# Minibinder substitutions against a putative pre-16S rRNA nuclease

The target was a putative pre-16S rRNA nuclease from bacteria.

Target sequence: MDKQFNTLIAFDFGLKYIGVAVGQSITKTASPLTSFIRYQNKTPWDLIKKLIDDWKPDAIILGLSLKMDGSTQSITDEIRLFKQDLEKRHTIPIFEIDERLTTKEAKSRIFAKRGYKGLSREAINEVSAQLILESWWSEHPE

Starting binder: MSEEEREMEAIFERVLAEFKKSDKSNSLEDMIEAFQKAFAKLGRRSPHRTKLFFKYQVEFKEEFDARQ

Folding the sequences together gives this model.
């Protein structure tokens, strides 16, 4: 595959926070970037537009928390609405990745290995978005 | 603003120097991981620092390729 999908943004959508990471496919490296607050359950689309304008990603990777939804089936619906709104606002390809195989315990072990101790909620969400990108490259080794 | 840039450059130079001293057993992934760990210890993230991070990752790849 060519390098048109070099700059990637991942979103880890949650009801209160949206974790954001950015990645570079040529080196298969990702960095946590920011976390958006969904104040009163409202997505800050102006901040997301600024992010996209600043980074001009070639693709967006969106995590689906189908098995980790000990929260509810409603979070899956909210993720799909978020995807629909992204598609209405931007022409960037959006790909989904299934997070069902990444357990909370596995994330905790990865966090410990990488020295991510005592992270705020926002930082945890950002690192979770980073893991989405790493999973994407693992499933698409081109 | 140069202080953030200086910190990133110092980390890059340190990791690169260690790579150049190795017996060529280190992989590109090892270099990138070492830099990522050092970058994580800086704590605060900004768009500018993140763009510098990716710039240096490309430079690591270029240096690695030149040694092969």

All structures and binding effects here were computed rather than measured, and may be mistaken.

## Helix 3 and the target's strands

The first mutant, with tyrosine in place of the binder's Phe54, ranked far worse than the starting design, which remained the incumbent. Phe54 lay against the target's Val22, Gly23, Gln24, Thr29, Ala30, Ser31 and Trp55. The mutant could not be docked reliably, but an added hydroxyl may have been hard to fit into such close surroundings.

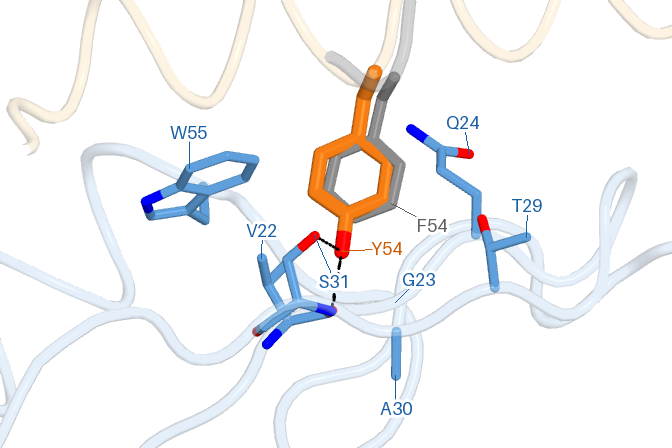
Tyrosine in place of Phe54 near target Val22, Gly23, Gln24 and Trp55, with the old side chain gray, the new one orange and target residues blue. Dashes in these pictures mark polar contacts in a single prediction; a bond that most other predictions lack is treated as absent in the text.

Glutamate in place of Gln57 improved predicted binding, and this mutant became the incumbent. Glutamine had only rested against the target's Thr27. Glutamate kept that contact, added packing on Thr29 and hydrogen-bonded to target Gln24 and Thr29, although binder Phe54 lost touch with Ser31. A carboxylate accepts hydrogen bonds well from amides and hydroxyls, which may explain the gain.

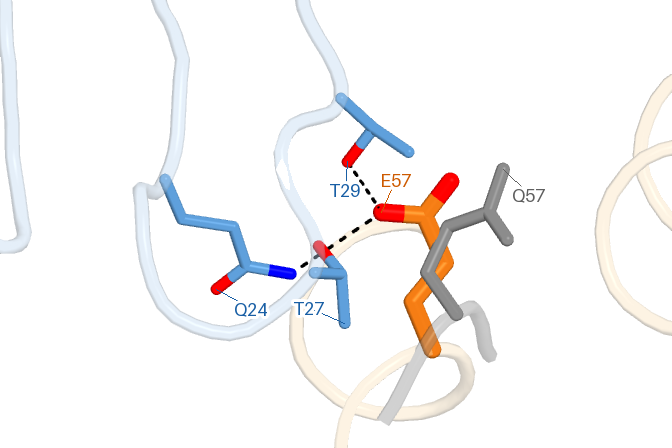
Glutamate in place of Gln57, with target Gln24, Thr27 and Thr29.

## Helix 2

Lysine in place of Glu29 left predicted binding essentially unchanged and was not kept. Neither side chain engaged the target steadily, so the charge reversal had no obvious partner. Elsewhere, binder Lys61 took over from Glu57 in touching the target's Thr27.

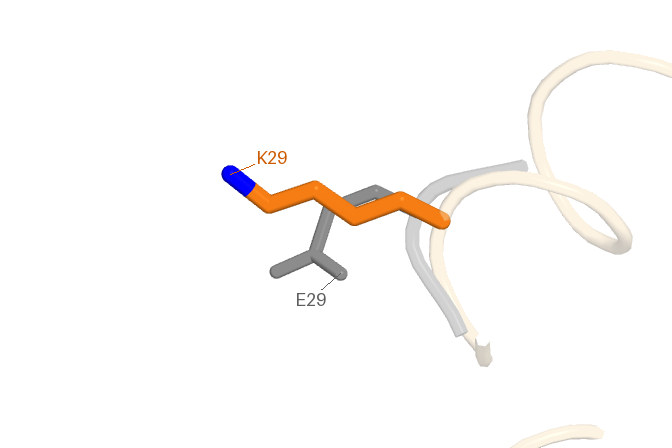
Lysine in place of Glu29, with no target residue near enough to draw.

With serine in place of Ile32, the mutant ranked about level with the incumbent, which stayed. Isoleucine had leaned on target Thr27 and Thr29, whereas the small serine only grazed Thr29. Binder Glu57 lost its hydrogen bonds, but Phe53 gained contact with the target's Ser31, and Phe54 with Ala30 and Ser31. These changes may have offset one another.

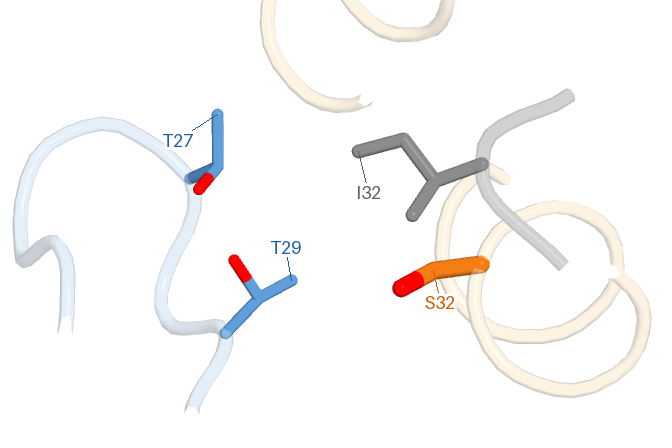
Serine in place of Ile32, with target Thr27 and Thr29.

## Helix 3 near the target's Ser31 and Trp55

Lysine in place of Phe53 was predicted to strengthen binding and was carried forward. In the incumbent, the ring had no lasting target contact. Lysine donated a hydrogen bond to the target's Ser31, while binder Glu57 lost its packing on Thr27. A flexible polar side chain probably suited that hydroxyl better than an idle aromatic ring.

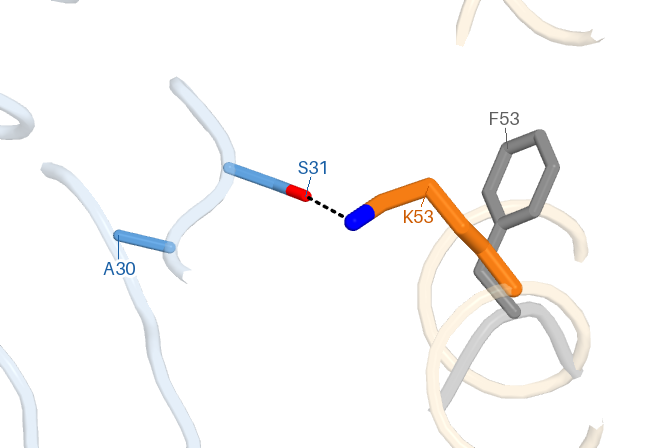
Lysine in place of Phe53, with target Ala30 and Ser31.

Methionine in place of Pro47 made no real difference to the ranking and was set aside. Proline had just brushed the target's Trp55, and the longer methionine lay against both Asp54 and Trp55. The contacts did not explain why the extra packing brought no benefit.

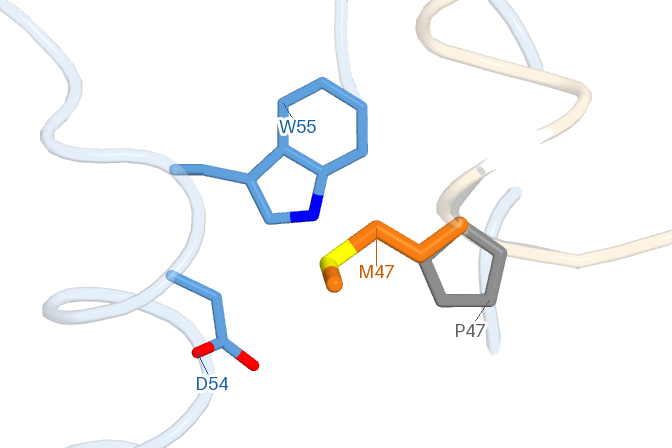
Methionine in place of Pro47, with target Asp54 and Trp55.

Putting methionine in place of Lys51 reduced predicted binding, so lysine stayed. Both packed on the target's Trp55, but only lysine hydrogen-bonded to the backbone of Asp54. Methionine has no side-chain donor, and losing that bond apparently outweighed a new contact between binder Val58 and target Ile26.

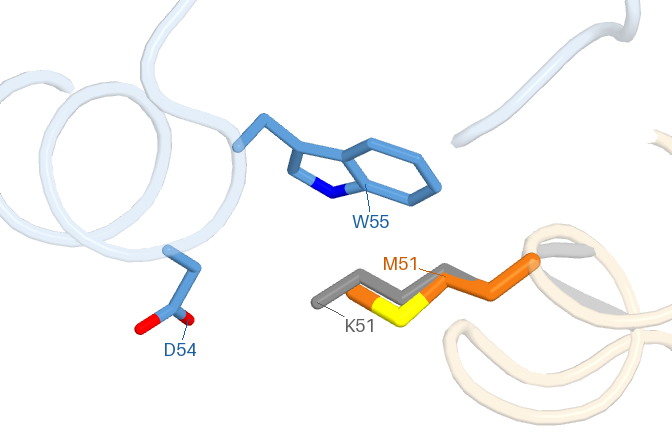
Methionine in place of Lys51, with target Asp54 and Trp55.

The mutant with arginine in place of His48 ranked far worse and was dropped. Histidine had made no steady contact with the target, and the mutant gave no trustworthy binding pose. The contacts left the cause open, though a long, charged side chain might have crowded the interface or disturbed helix 3.

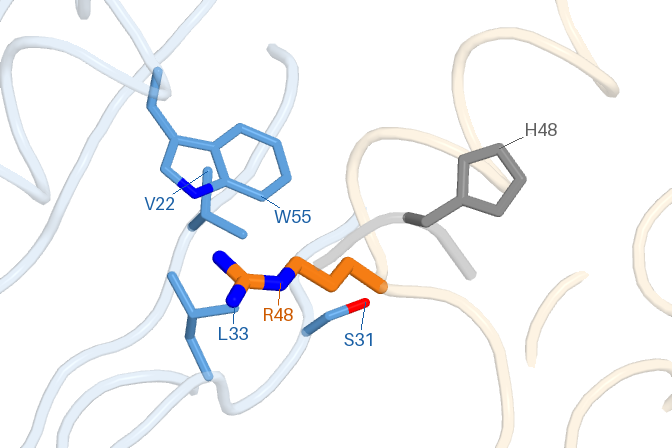
Arginine in place of His48, laid onto the earlier design's pose, with target Val22, Ser31, Leu33 and Trp55.

Predicted binding held about steady with valine in place of Phe54, and the incumbent kept phenylalanine. Valine still touched target Gln24 and Trp55, but gave up packing on Val22 and Gly23 and a backbone hydrogen bond to Gln24. Other binder residues may have compensated: Arg45 bonded to the backbone of target Pro32, Thr50 met Leu33, and Val58 met Ile26.

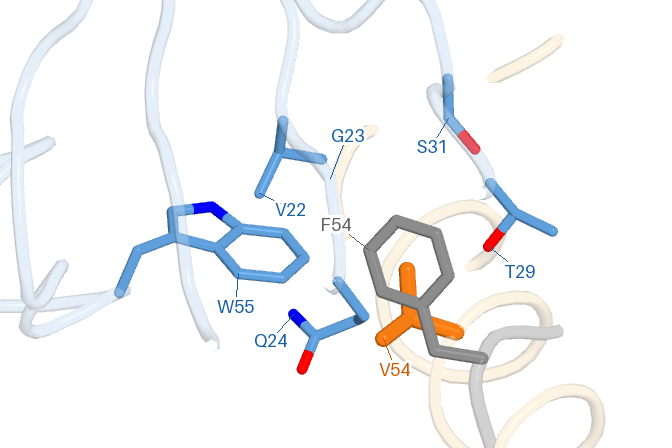
Valine in place of Phe54, with target Val22, Gly23, Gln24 and Trp55.

## The target's Ile26 to Thr29

A mutant combining leucine in place of Asn26 with leucine in place of Ile32 ranked better and became the incumbent. Binder position 26, in a loop, made no regular target contact before or after. At position 32, packing shifted from the target's Thr27 to Thr29. Leucine's shape may have fitted better, and it favors helices more than isoleucine does, but neither substitution was tested alone.

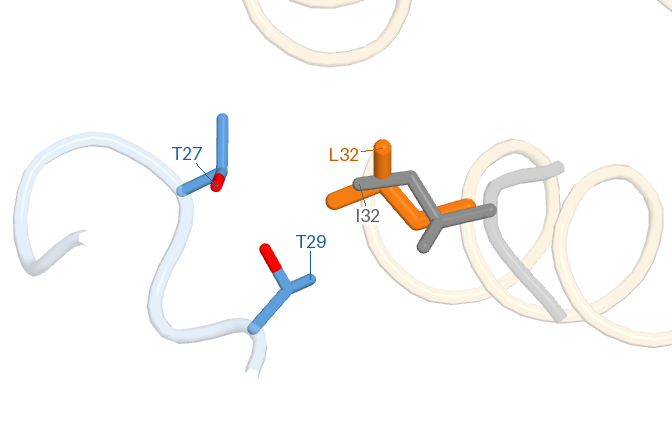
Leucine in place of Ile32, with target Thr27 and Thr29.

Arginine in place of Glu57, together with isoleucine in place of Lys61, was predicted to weaken binding sharply, and both were discarded. Glu57 had hydrogen-bonded to target Gln24 and Thr29, and Lys61 had lain along Ile26 and Thr27. No dependable pose emerged for the mutant. Replacing an acceptor with a bulky, positive donor was a plausible cause, but the shorter, branched isoleucine could also have contributed.

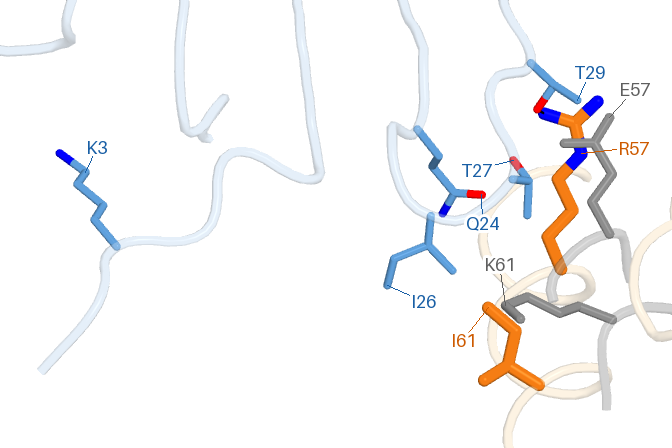
Arginine in place of Glu57 and isoleucine in place of Lys61, with target Gln24, Ile26, Thr27 and Thr29.

## The loop before helix 3 and the flanking helices

Valine in place of Leu32 and serine in place of Arg45 together reduced predicted binding, leaving the incumbent as it was. Arginine had formed a salt bridge with target Glu126, packed on Pro32 and hydrogen-bonded to the backbone of Pro32 and Leu33. The short, neutral serine kept none of this, and valine hardly reached Thr29. Since serine had been tolerated at position 32, losing arginine seemed the likelier cause, though this was not isolated.

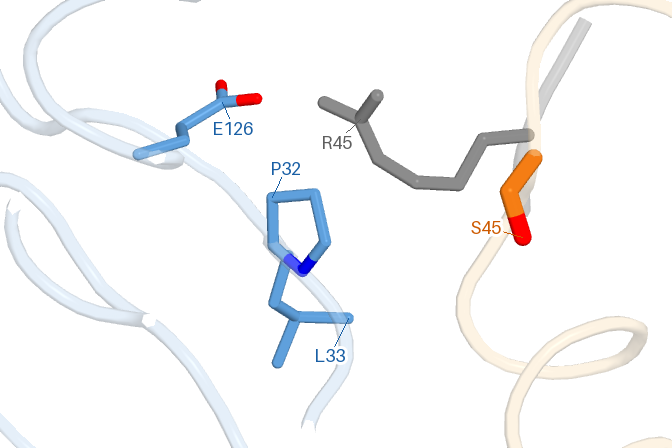
Serine in place of Arg45, with target Pro32, Leu33 and Glu126.

Predicted binding improved with lysine in place of both Arg44 and Glu59, making this mutant the incumbent. Neither position held a target contact before or after, so contacts offered no explanation. The binder's more positive net charge might have mattered, but the substitutions could not be credited separately.

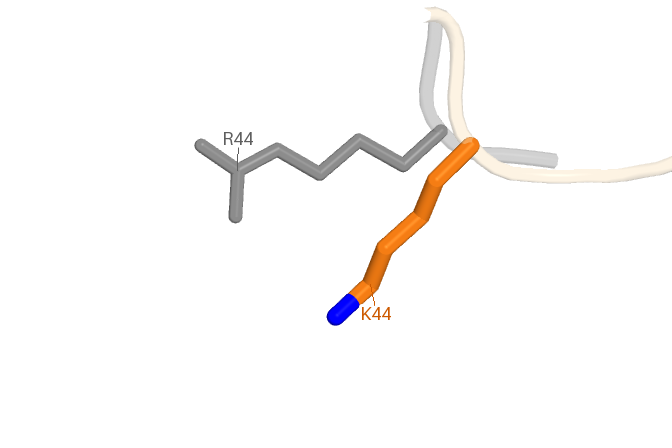
Lysine in place of Arg44, with no target residue close enough to show.

## The patch around the target's Val22 and Trp55

Tyrosine in place of Phe54, tried on this newer incumbent, ranked far worse and was rejected. This time there was a pose: tyrosine kept most of the ring's packing and added hydrogen bonds to the target's Ser31 and the backbone of Val22 and Ser31. Binder Glu57 lost contact with Thr27. The new bonds may not have repaid the cost of stripping water from a hydroxyl and fitting it against the strands.

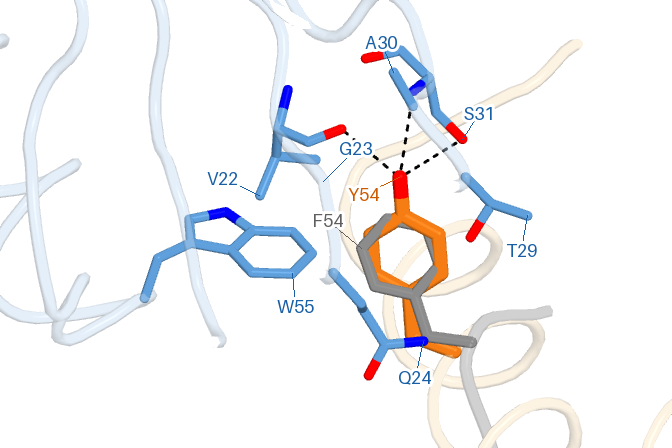
Tyrosine in place of Phe54, with target Val22, Gly23, Gln24, Ser31 and Trp55.

Asparagine in place of Leu32, paired with tryptophan in place of Phe54, greatly reduced predicted binding, and neither was kept. Asparagine lost leucine's packing on target Thr27 and scarcely met Thr29. Tryptophan reached target Thr7, but lost Ser31 and the backbone hydrogen bond to Gln24. New contacts of binder Pro47 with target Trp55, and Val58 with Ile26, suggested a shifted helix. An oversized ring would fit the tyrosine and valine results, although asparagine may have shared the blame.

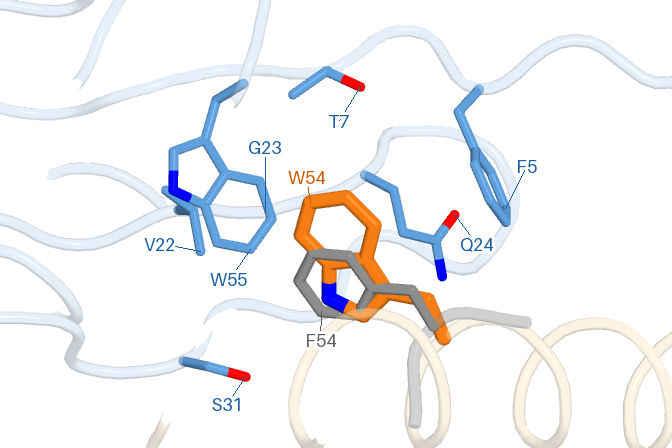
Tryptophan in place of Phe54, with target Thr7, Val22, Gly23, Gln24, Ser31 and Trp55.

The mutant with methionine in place of Lys51 and glycine in place of Glu57 ranked far below the incumbent and was not adopted. Methionine again lacked the bond to the backbone of target Asp54. Glycine lost the hydrogen bonds to Gln24 and Thr29, and binder Leu32 and Phe54 slipped off Thr29 and Ser31, respectively. Methionine alone had cost less in an earlier incumbent, so glycine, which also tends to destabilize helices, probably added to the loss.

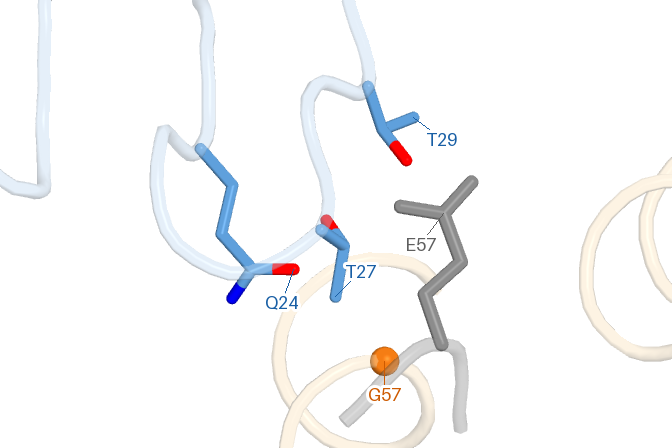
Glycine in place of Glu57, with target Gln24, Thr27 and Thr29.

## The whole interface

The best design was the incumbent carrying Leu26, Leu32, Lys44, Lys53, Glu57 and Lys59. It ranked far better than the start, and its interface was predicted with confidence.

Final binder: MSEEEREMEAIFERVLAEFKKSDKSLSLEDMLEAFQKAFAKLGKRSPHRTKLKFKYEVKFKEEFDARQ

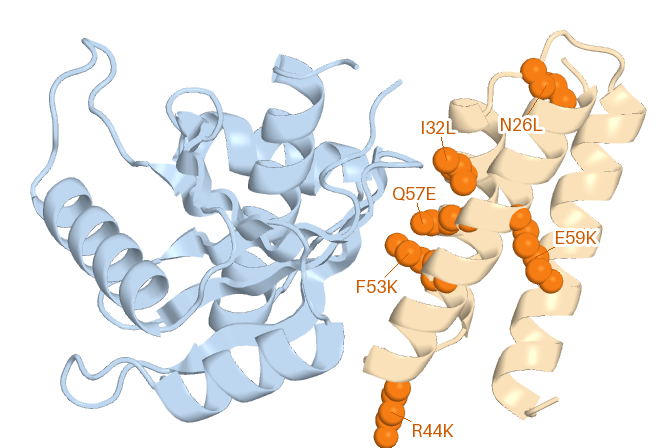
The final complex, with the target pale blue, the binder pale orange and side chains that differ from the start as orange spheres.

The predictions favored a binder with a nonpolar side chain no larger than phenylalanine at position 54, facing the target's Val22, Gly23, Gln24 and Trp55. Around it they favored well-placed polar groups: an acceptor, Glu57, for target Gln24 and Thr29; a donor, Lys53, for Ser31; and Lys51, which both packed on Trp55 and bonded to the Asp54 backbone. Arg45 appeared worth keeping for its salt bridge to target Glu126. Binder Leu32, Thr50 and Lys61 supplied further packing, with position 32 tolerating a smaller residue.

The predictions argued against tyrosine at binder position 54, arginine at 48 and methionine at 51. From paired substitutions only, they also discouraged tryptophan at 54, arginine or glycine at 57, and serine at 45. Added contacts alone did not reliably improve predicted binding.